# Substitutions in a minibinder against a Bacteroidota thioredoxin family protein

The starting design is a helical minibinder of 77 residues, modelled against a thioredoxin family protein from Bacteroidota.

Target sequence: MKKLTLILGISLAVFLSGLQFESYAQTKKVNPELDSLAKPYHPEADAQKDIDSLVVLAKKENKNIIIQAGGNWCIWCLRFNNFIHQNKTIDELLNQNFVYYHLNFSPENKNEAVFNKYAPGKGNEYGYPFFIVMDSNEKVLTTRESGNLEAGKGYDETKVLDFFKEWLPKK

Starting binder sequence: QQQDLEGLSAEELAERMREAQDSPLNREFQKFLMKNGLGDYVMMNIILARDGDEEEFKEMARKILRMYEDFLEELEQ

A model of the two together, with the target as the first chain:
């Protein structure tokens, strides 16, 4: 009886410890989805140098540039990035017609000079993500918030496609 | 009505945070924060809530949820 009680007590303690440990680990994350999504923003990058290189590439390939402003802390920014890569129609449209860039805004690097150059005040007006579309001459064609592109916990395919199609490069 | 967030477990606080984040009002909450100069503060606290120990997480989660309650109160006015 004492040996059986000891074995049962040890097994119960290990089981309860495992349950509490996993529950805490899951609740520690505000949204566990955020950890699982790709992190396309690079706080350490020189954003102006990157954009300058992409302008050259866009000119060579007769493309426009889409800049997605946001950060790896932003679940809706990561959801958008995942959505456009998992939707084959959108992914093909983007690859054929645009150079795509993720412009970082984070505590490590707010990229204030870059944001002031291309989209002054828009982060405060729109929140994140927001979009800057420009041509291969660095002319800003539009800026846009993401709010009306949302559908449930994701994005609306038709609305996103219509947005990108509106800003196709001139042929 | 401010809820007594001090009495909530880490699991309960995390659920409330996910509900706020996935709410239809999340976009308007984000705009509220940015217009009030609170965007940097909330962004830093979201990052810290992920990386802190349980007590740090609970403290940061309470701060964010109180800001969300303030936002909801402002909508009623």
């Amino acid at each position: 009886m004492k040996k059986l009680t000891l074995i049962l007590g040890i097994s119960l303690a290990v089981f309860l410890s495992g349950l509490q440990f996993e529950s805490y680990a899951q609740t520690k994350k505000v949204n566990p989805e955020l950890d699982s999504l790709a992190k396309p923003y690079h706080p350490e990058a020189d954003a102006q140098k990157d954009i300058d290189s992409l302008v050259v590439l866009a000119k060579k390939e007769n493309k426009n540039i889409i800049i997605q402003a946001g950060g790896n802390w932003c679940i809706w920014c990561l959801r958008f990035n995942n959505f456009i890569h998992q939707n084959k129609t959108i992914d093909e449209l983007l690859n054929q017609n645009f150079v795509y860039y993720h412009l970082n805004f984070s505590p490590e690097n707010k990229n204030e000079a870059v944001f002031n150059k291309y989209a002054p005040g828009k982060g405060n007006e729109y929140g994140y993500p927001f979009f800057i579309v420009m041509d291969s001459n660095e002319k800003v064609l539009t800026t846009r918030e993401s709010g009306n592109l949302e559908a449930g916990k994701g994005y609306d395919e038709t609305k996103v496609l219509d947005f990108f199609k509106e800003w196709l490069p001139k042929k | 009505q401010q809820q007594d967030l001090e009495g909530l477990s880490a699991e309960e606080l995390a659920e409330r945070m996910r509900e706020a984040q996935d709410s239809p009002l999340n976009r308007e909450f984000q705009k509220f924060l940015m217009k009030n100069g609170l965007g940097d503060y909330v962004m830093m606290n979201i990052i810290l809530a992920r990386d802190g120990d349980e007590e740090e997480f609970k403290e940061m989660a309470r701060k964010i949820l109180r800001m969300y309650e303030d936002f909801l109160e402002e909508l009623e006015q």

The binder's first helix sets Gln21 against target Ile75 and pairs Asp22 with target Arg79 and Lys153. From the second helix, Arg27 and Gln30 hydrogen bond to the target backbone around Tyr128. The third helix places Met43 among target Trp73, Phe105, Ser106 and Pro107, while the fourth rests Glu54 on target Tyr24 and Phe57 on target Val30.

Every structure and effect reported here comes from a computed prediction of the interface, not from measurement. Each candidate derives from the incumbent, the best design so far, and residues belong to the binder unless assigned to the target.

## Asp53Val

Where Asp53Val is made, predicted affinity slips. Asp53 lies in the loop before the fourth helix and only grazes target Tyr24. The candidate cannot be placed reliably, so contacts offer no explanation, although a branched valine may suit the loop poorly.

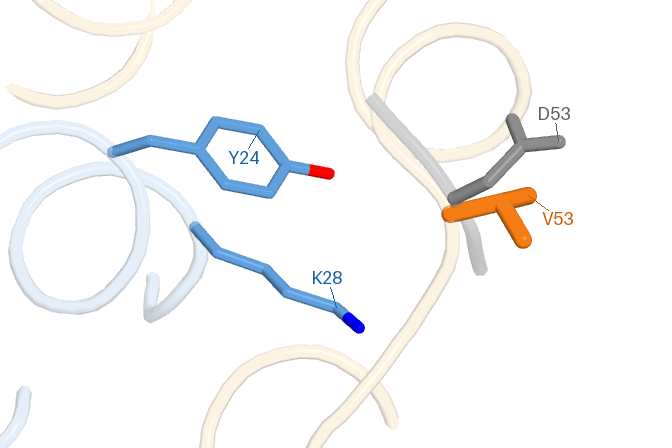
Asp53Val is laid onto the earlier pose, with the old side chain gray, the new one orange, and target Tyr24 and Lys28 blue. Throughout, dashed lines are the polar contacts of just the one model drawn; the description keeps to bonds found in a majority of the models.

## Asp53Gly/Phe57Ile

According to the prediction, Asp53Gly/Phe57Ile binds far worse than the incumbent, and its placement is uncertain. Glycine may loosen the loop, and isoleucine removes the ring that covers target Val30; either could be responsible.

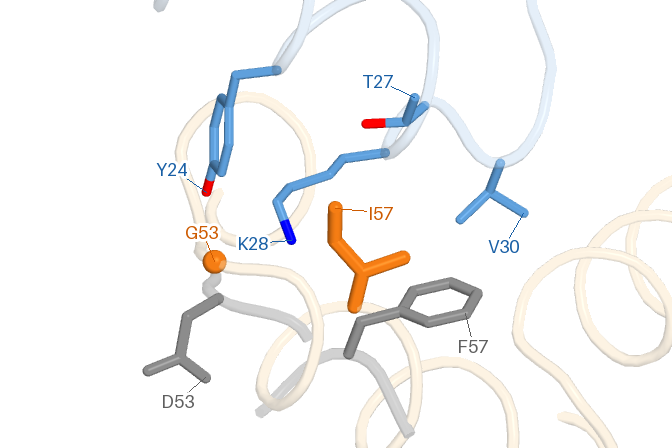
Asp53Gly/Phe57Ile appears with target Tyr24, Thr27, Lys28 and Val30.

## Arg27Gln

One would expect Arg27Gln to bind about as tightly as the incumbent, which is retained. Glutamine gives up the salt bridge to target Glu150 but still hydrogen bonds to target Ser146 and to the target backbone, now at Tyr126, Pro129 and Gly147. These bonds may offset both the missing charge and the loss of Gln21's contact with target Ile75.

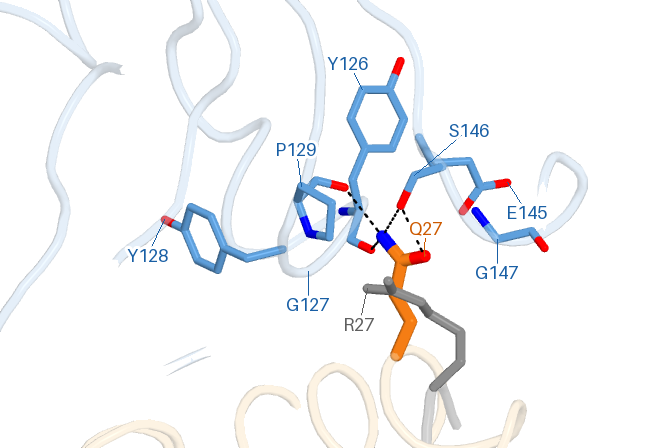
Arg27Gln is shown with target residues including Tyr126, Pro129, Ser146 and Gly147.

## Arg50Tyr

Against the modelled target, Arg50Tyr performs far worse than the incumbent. Arg50, in the third helix, has no persistent target partner, and the candidate finds no dependable binding position, leaving the loss unexplained.

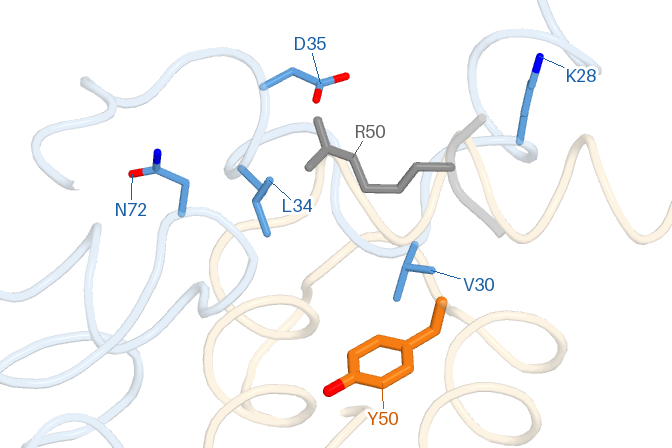
Arg50Tyr is overlaid on the earlier pose near target Lys28, Val30, Leu34, Asp35 and Asn72.

## Gln21Phe/Phe57Leu

With Gln21Phe/Phe57Leu, computed affinity falls steeply. The pair enlarges the side chain on target Ile75 and shrinks the one on target Val30. No trustworthy complex results, so crowding at one site cannot be distinguished from poorer packing at the other.

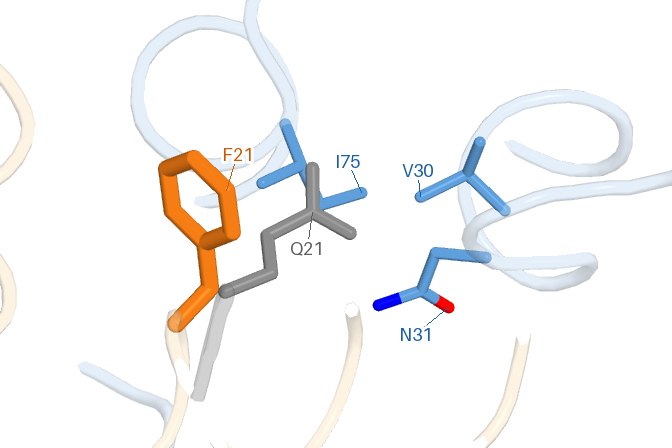
Gln21Phe is laid onto the earlier pose beside target Val30, Asn31 and Ile75.

## Asp51Ile

The prediction has Asp51Ile binding far worse than the incumbent, which is still the starting design. Loop residue Asp51 makes no lasting target contact and the candidate's orientation is unresolved, so the cause is unclear.

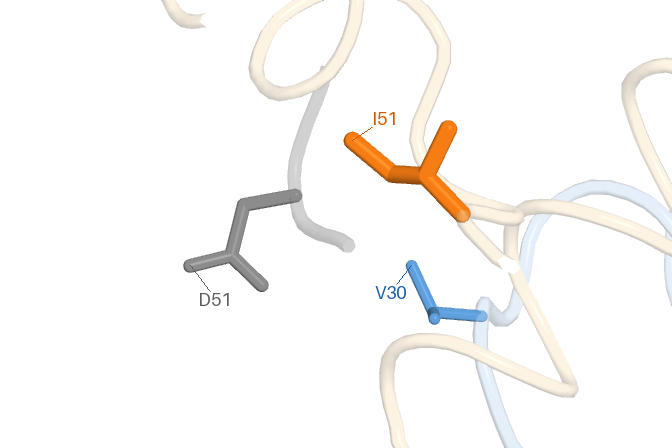
Asp51Ile is overlaid on the earlier pose near target Val30.

## Ala49Glu/Gly52Glu

One would expect Ala49Glu/Gly52Glu to bind more tightly, and it becomes the incumbent. Ala49, late in the third helix, rests on target Val30, whereas Glu49 brushes target Lys28 and Lys29. In the loop, Glu52 meets target Thr5 in place of glycine's faint contact with target Tyr24.

The binder also shifts: Asp22 gains a hydrogen bond to target Asn31, and Ser23 and Asn26 engage target Trp76, while Gln21 leaves target Ile75 and Ile47 leaves target Pro107. Added negative charge plausibly suits the nearby target lysines, but neither substitution can be credited alone.

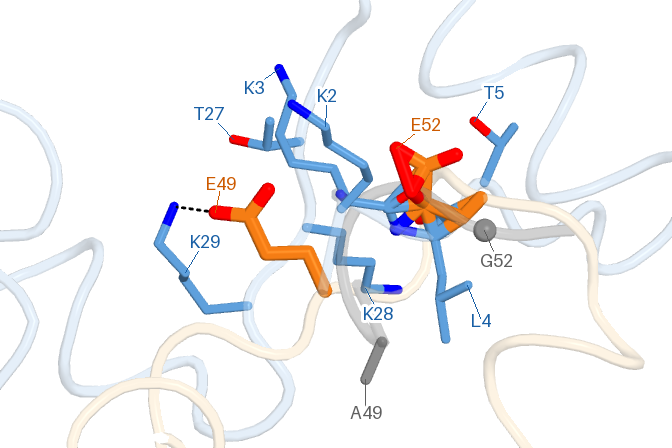
Ala49Glu/Gly52Glu is shown near target Thr5, Lys28 and Lys29, with the old binder laid onto the new pose.

## Glu54Ser

In the prediction, Glu54Ser performs far worse than the new incumbent. Neither side chain holds a stable target contact here, yet the binder moves, releasing Ser23 and Asn26 from target Trp76 and Arg27 from its packing against target Tyr126. The effect may be indirect, since serine favors a helix less than glutamate does.

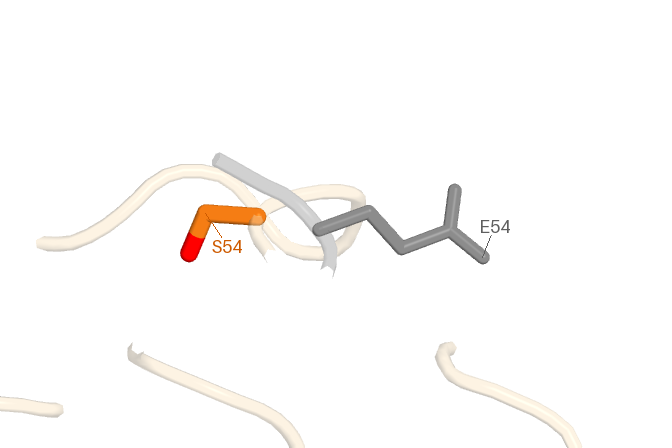
Glu54Ser is shown with the old binder laid onto the new pose and no target residue close enough to draw.

## Asp51Ile on the Ala49Glu/Gly52Glu background

Where Asp51Ile is made in this background, predicted affinity climbs, and the substitution is carried forward. Unlike the unengaged aspartate, Ile51 hydrogen bonds through its backbone to target Lys28. Met17 also reaches target Val30, and Glu54 returns to target Tyr24. Because the same substitution is harmful in the starting design, its benefit probably depends on the loop geometry or pose that comes with the added glutamates.

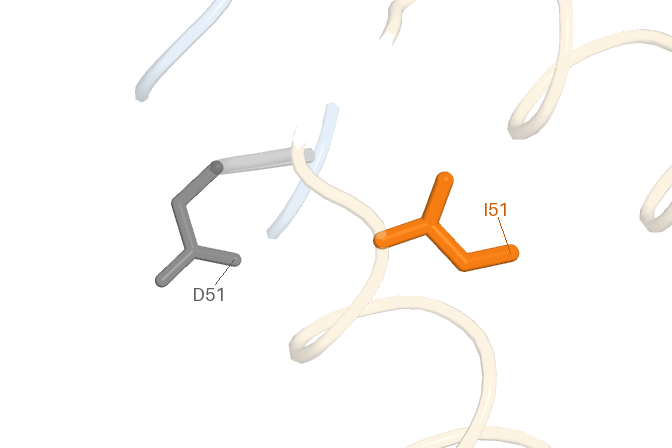
Asp51Ile is shown with the old binder laid onto the new pose and no target residue within drawing range.

## Gln30His

According to the prediction, Gln30His binds far worse than the incumbent. Glutamine lies against target Gly127 and Tyr128 and hydrogen bonds to the latter's backbone. Histidine merely skims target Trp73, and Met34 loses target Gly123. The rigid ring presumably cannot put a polar group where the flexible glutamine does.

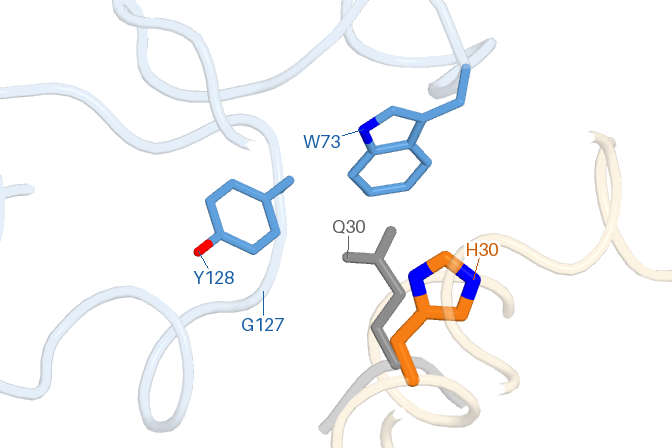
Gln30His appears with target Trp73, Gly127 and Tyr128.

## Ile46Phe/Leu48Val

Ile46Phe/Leu48Val is expected to bind about as tightly as the incumbent and is not adopted. On the third helix, position 46 keeps target Pro107 but trades target Trp73 for Glu108, which loses its salt bridge to binder Arg50. The shorter Val48 largely withdraws from target Val30. New contacts, including Ala14 with target Thr27, may compensate.

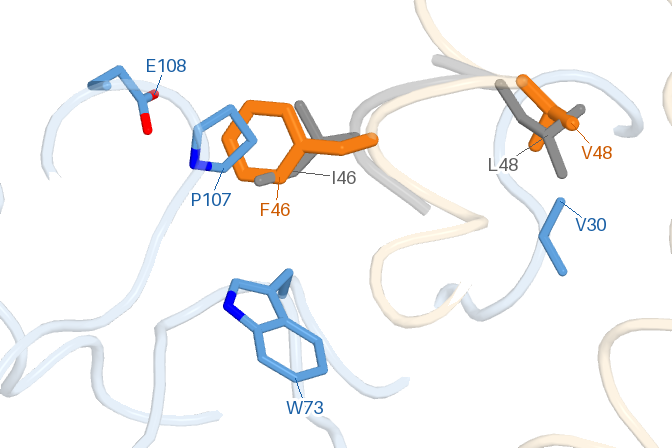
Ile46Phe/Leu48Val is shown with target Val30, Trp73, Pro107 and Glu108.

## Met43Phe

Against the modelled target, Met43Phe performs better than the incumbent and replaces it. Phenylalanine keeps methionine's contacts with target Trp73, Phe105, Ser106 and Pro107 and extends to target Lys110. A flat ring likely complements this surface of aromatic and proline rings well enough to outweigh the lost salt bridge between Lys31 and target Glu145.

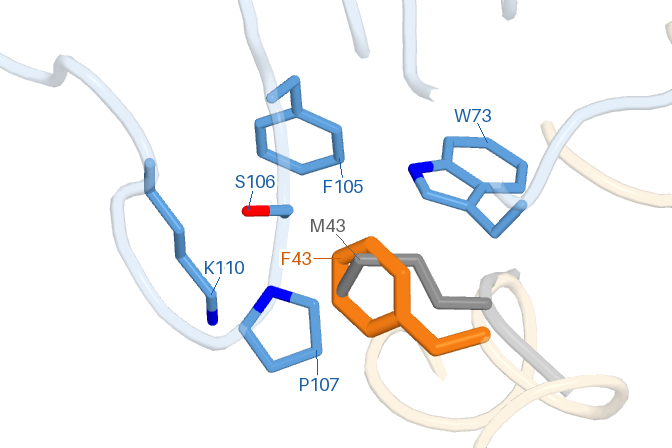
Met43Phe appears among target Trp73, Phe105, Ser106, Pro107 and Lys110.

## Gln21Trp/Phe57Trp

With Gln21Trp/Phe57Trp, computed affinity drops. Trp21 keeps the backbone bond to target Trp76 but exchanges a hydrogen bond with target Asn31 for packing against target Val30. Position 57 leaves that valine for target Tyr24. The larger rings may fit this region less well, although their effects are not separable.

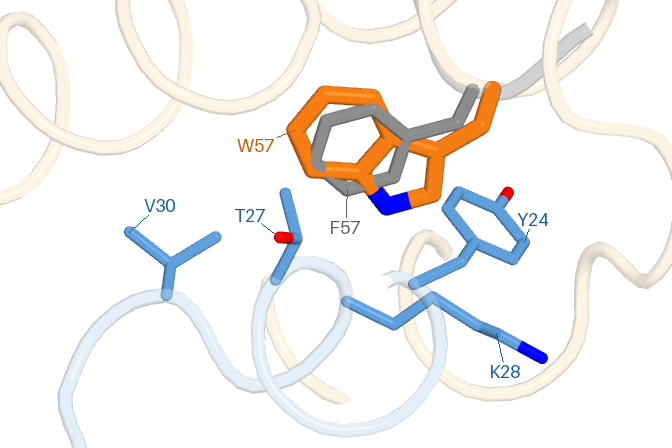
Phe57Trp is shown with target Tyr24, Thr27, Lys28 and Val30.

## Asp40Glu/Leu48Glu

The prediction has Asp40Glu/Leu48Glu binding worse than the incumbent. Despite its unchanged charge, Glu40 loses aspartate's salt bridge to target Lys110, while Glu48, like leucine, only grazes target Lys28 and Val30. Asn45, Ile46 and Glu49 part from target Leu34, Pro107 and Lys29, respectively, suggesting that the third helix sits less snugly.

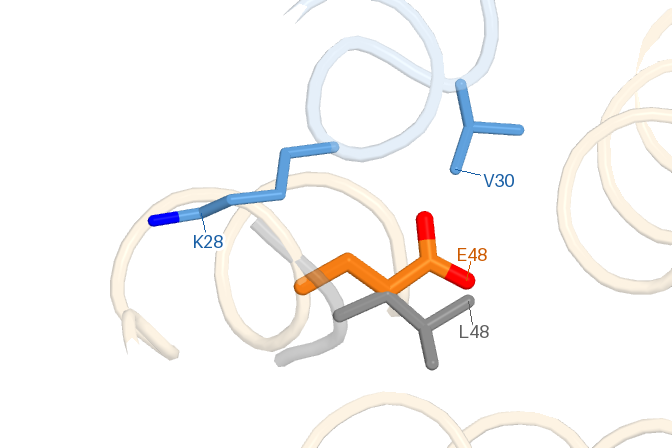
Leu48Glu appears beside target Lys28 and Val30.

## Phe43Trp

One would expect Phe43Trp to bind about as tightly as the incumbent, so phenylalanine stays. Tryptophan touches the same target residues, and Lys31 regains its salt bridge to target Glu145. The site seems to accept a larger ring without rewarding it.

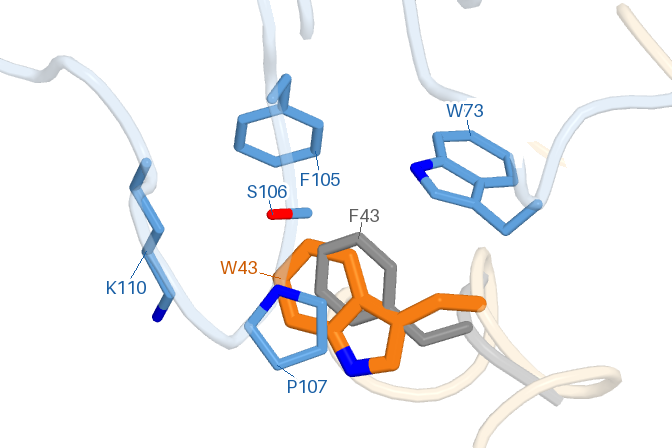
Phe43Trp is shown among target Trp73, Phe105, Ser106, Pro107 and Lys110.

## Glu49Asp

In the model, Glu49Asp performs on par with the incumbent and is not kept. The shorter acid gives up packing against target Lys29 and a backbone bond to target Lys28, and Ile51 loses its backbone bonds to target Tyr24 and Lys28. These particular contacts therefore appear dispensable.

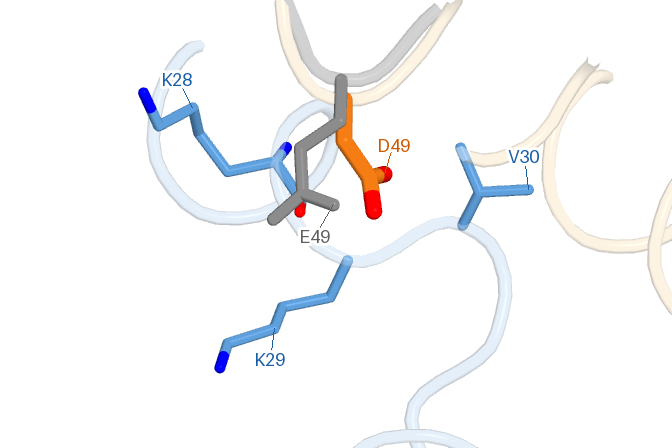
Glu49Asp appears with target Lys28, Lys29 and Val30.

## Glu52Val

Where Glu52Val is made, predicted affinity is essentially preserved, and the incumbent stands. Both side chains lie at the fringe of target Tyr24 and Lys28, though Glu49 loses its hold on target Lys28 and Lys29. A charge at position 52 seems unnecessary in this background.

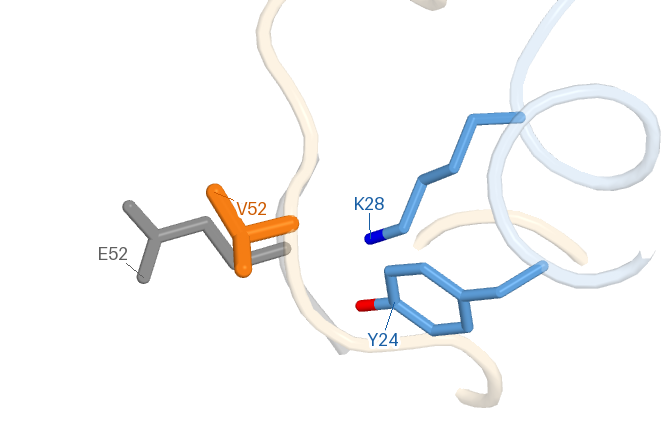
Glu52Val is shown beside target Tyr24 and Lys28.

## Ser23Phe/Arg27Asn

According to the prediction, Ser23Phe/Arg27Asn binds worse than the incumbent. In the loop after the first helix, Phe23 loses serine's backbone bond to target Trp76. Asn27 stays against target Tyr126 and Gly127 but lacks arginine's salt bridge to target Glu145, and new Leu25 contacts with target Gly147 and Glu150 apparently do not compensate. Either substitution could cause the decline.

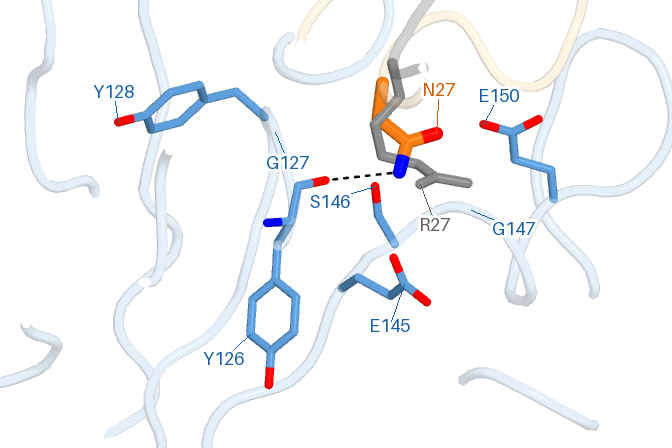
Arg27Asn appears with target residues including Tyr126, Gly127, Glu145 and Glu150.

## Met43Phe/Ala49Glu/Asp51Ile/Gly52Glu

The best design of the series carries Met43Phe/Ala49Glu/Asp51Ile/Gly52Glu. It is predicted to bind far better than the starting design, with a confidently modelled interface.

Final binder sequence: QQQDLEGLSAEELAERMREAQDSPLNREFQKFLMKNGLGDYVFMNIILERIEDEEEFKEMARKILRMYEDFLEELEQ

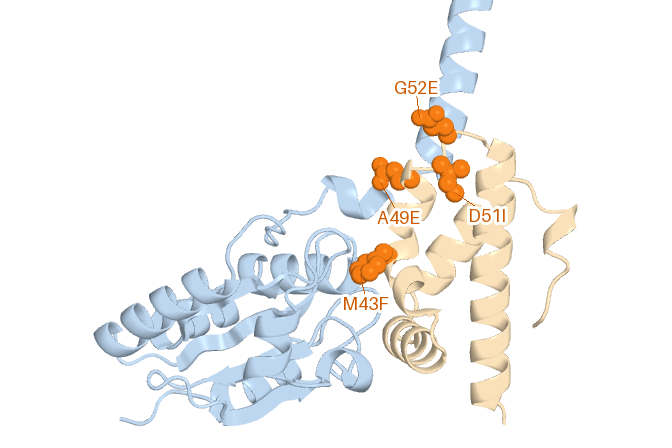
The final complex shows the target in pale blue and the binder in pale orange, with the substituted side chains as orange spheres.

The predictions favor an aromatic residue at position 43, phenylalanine or tryptophan, against target Trp73, Phe105 and Pro107, and glutamine rather than histidine at 30 to bond with the backbone of target Tyr128. Near target Lys28 and Lys29, they favor the glutamate pair at 49 and 52, with isoleucine at 51 helping only after that pair is introduced. Aspartate at 49 or valine at 52 is then tolerated. Position 27 accepts a long hydrogen-bonding side chain, arginine or glutamine, at least in the starting design.

Paired substitutions give less direct support for keeping Phe57 on target Val30, the short Asp40 opposite target Lys110, and polar Gln21 and Ser23 beside target Trp76, where candidates bearing bulky rings fare worse. The predictions also disfavor Arg50Tyr, Asp53Val and Glu54Ser in the backgrounds tested, so residues in and around the last loop should not be assumed free to change simply because they make little contact with the target.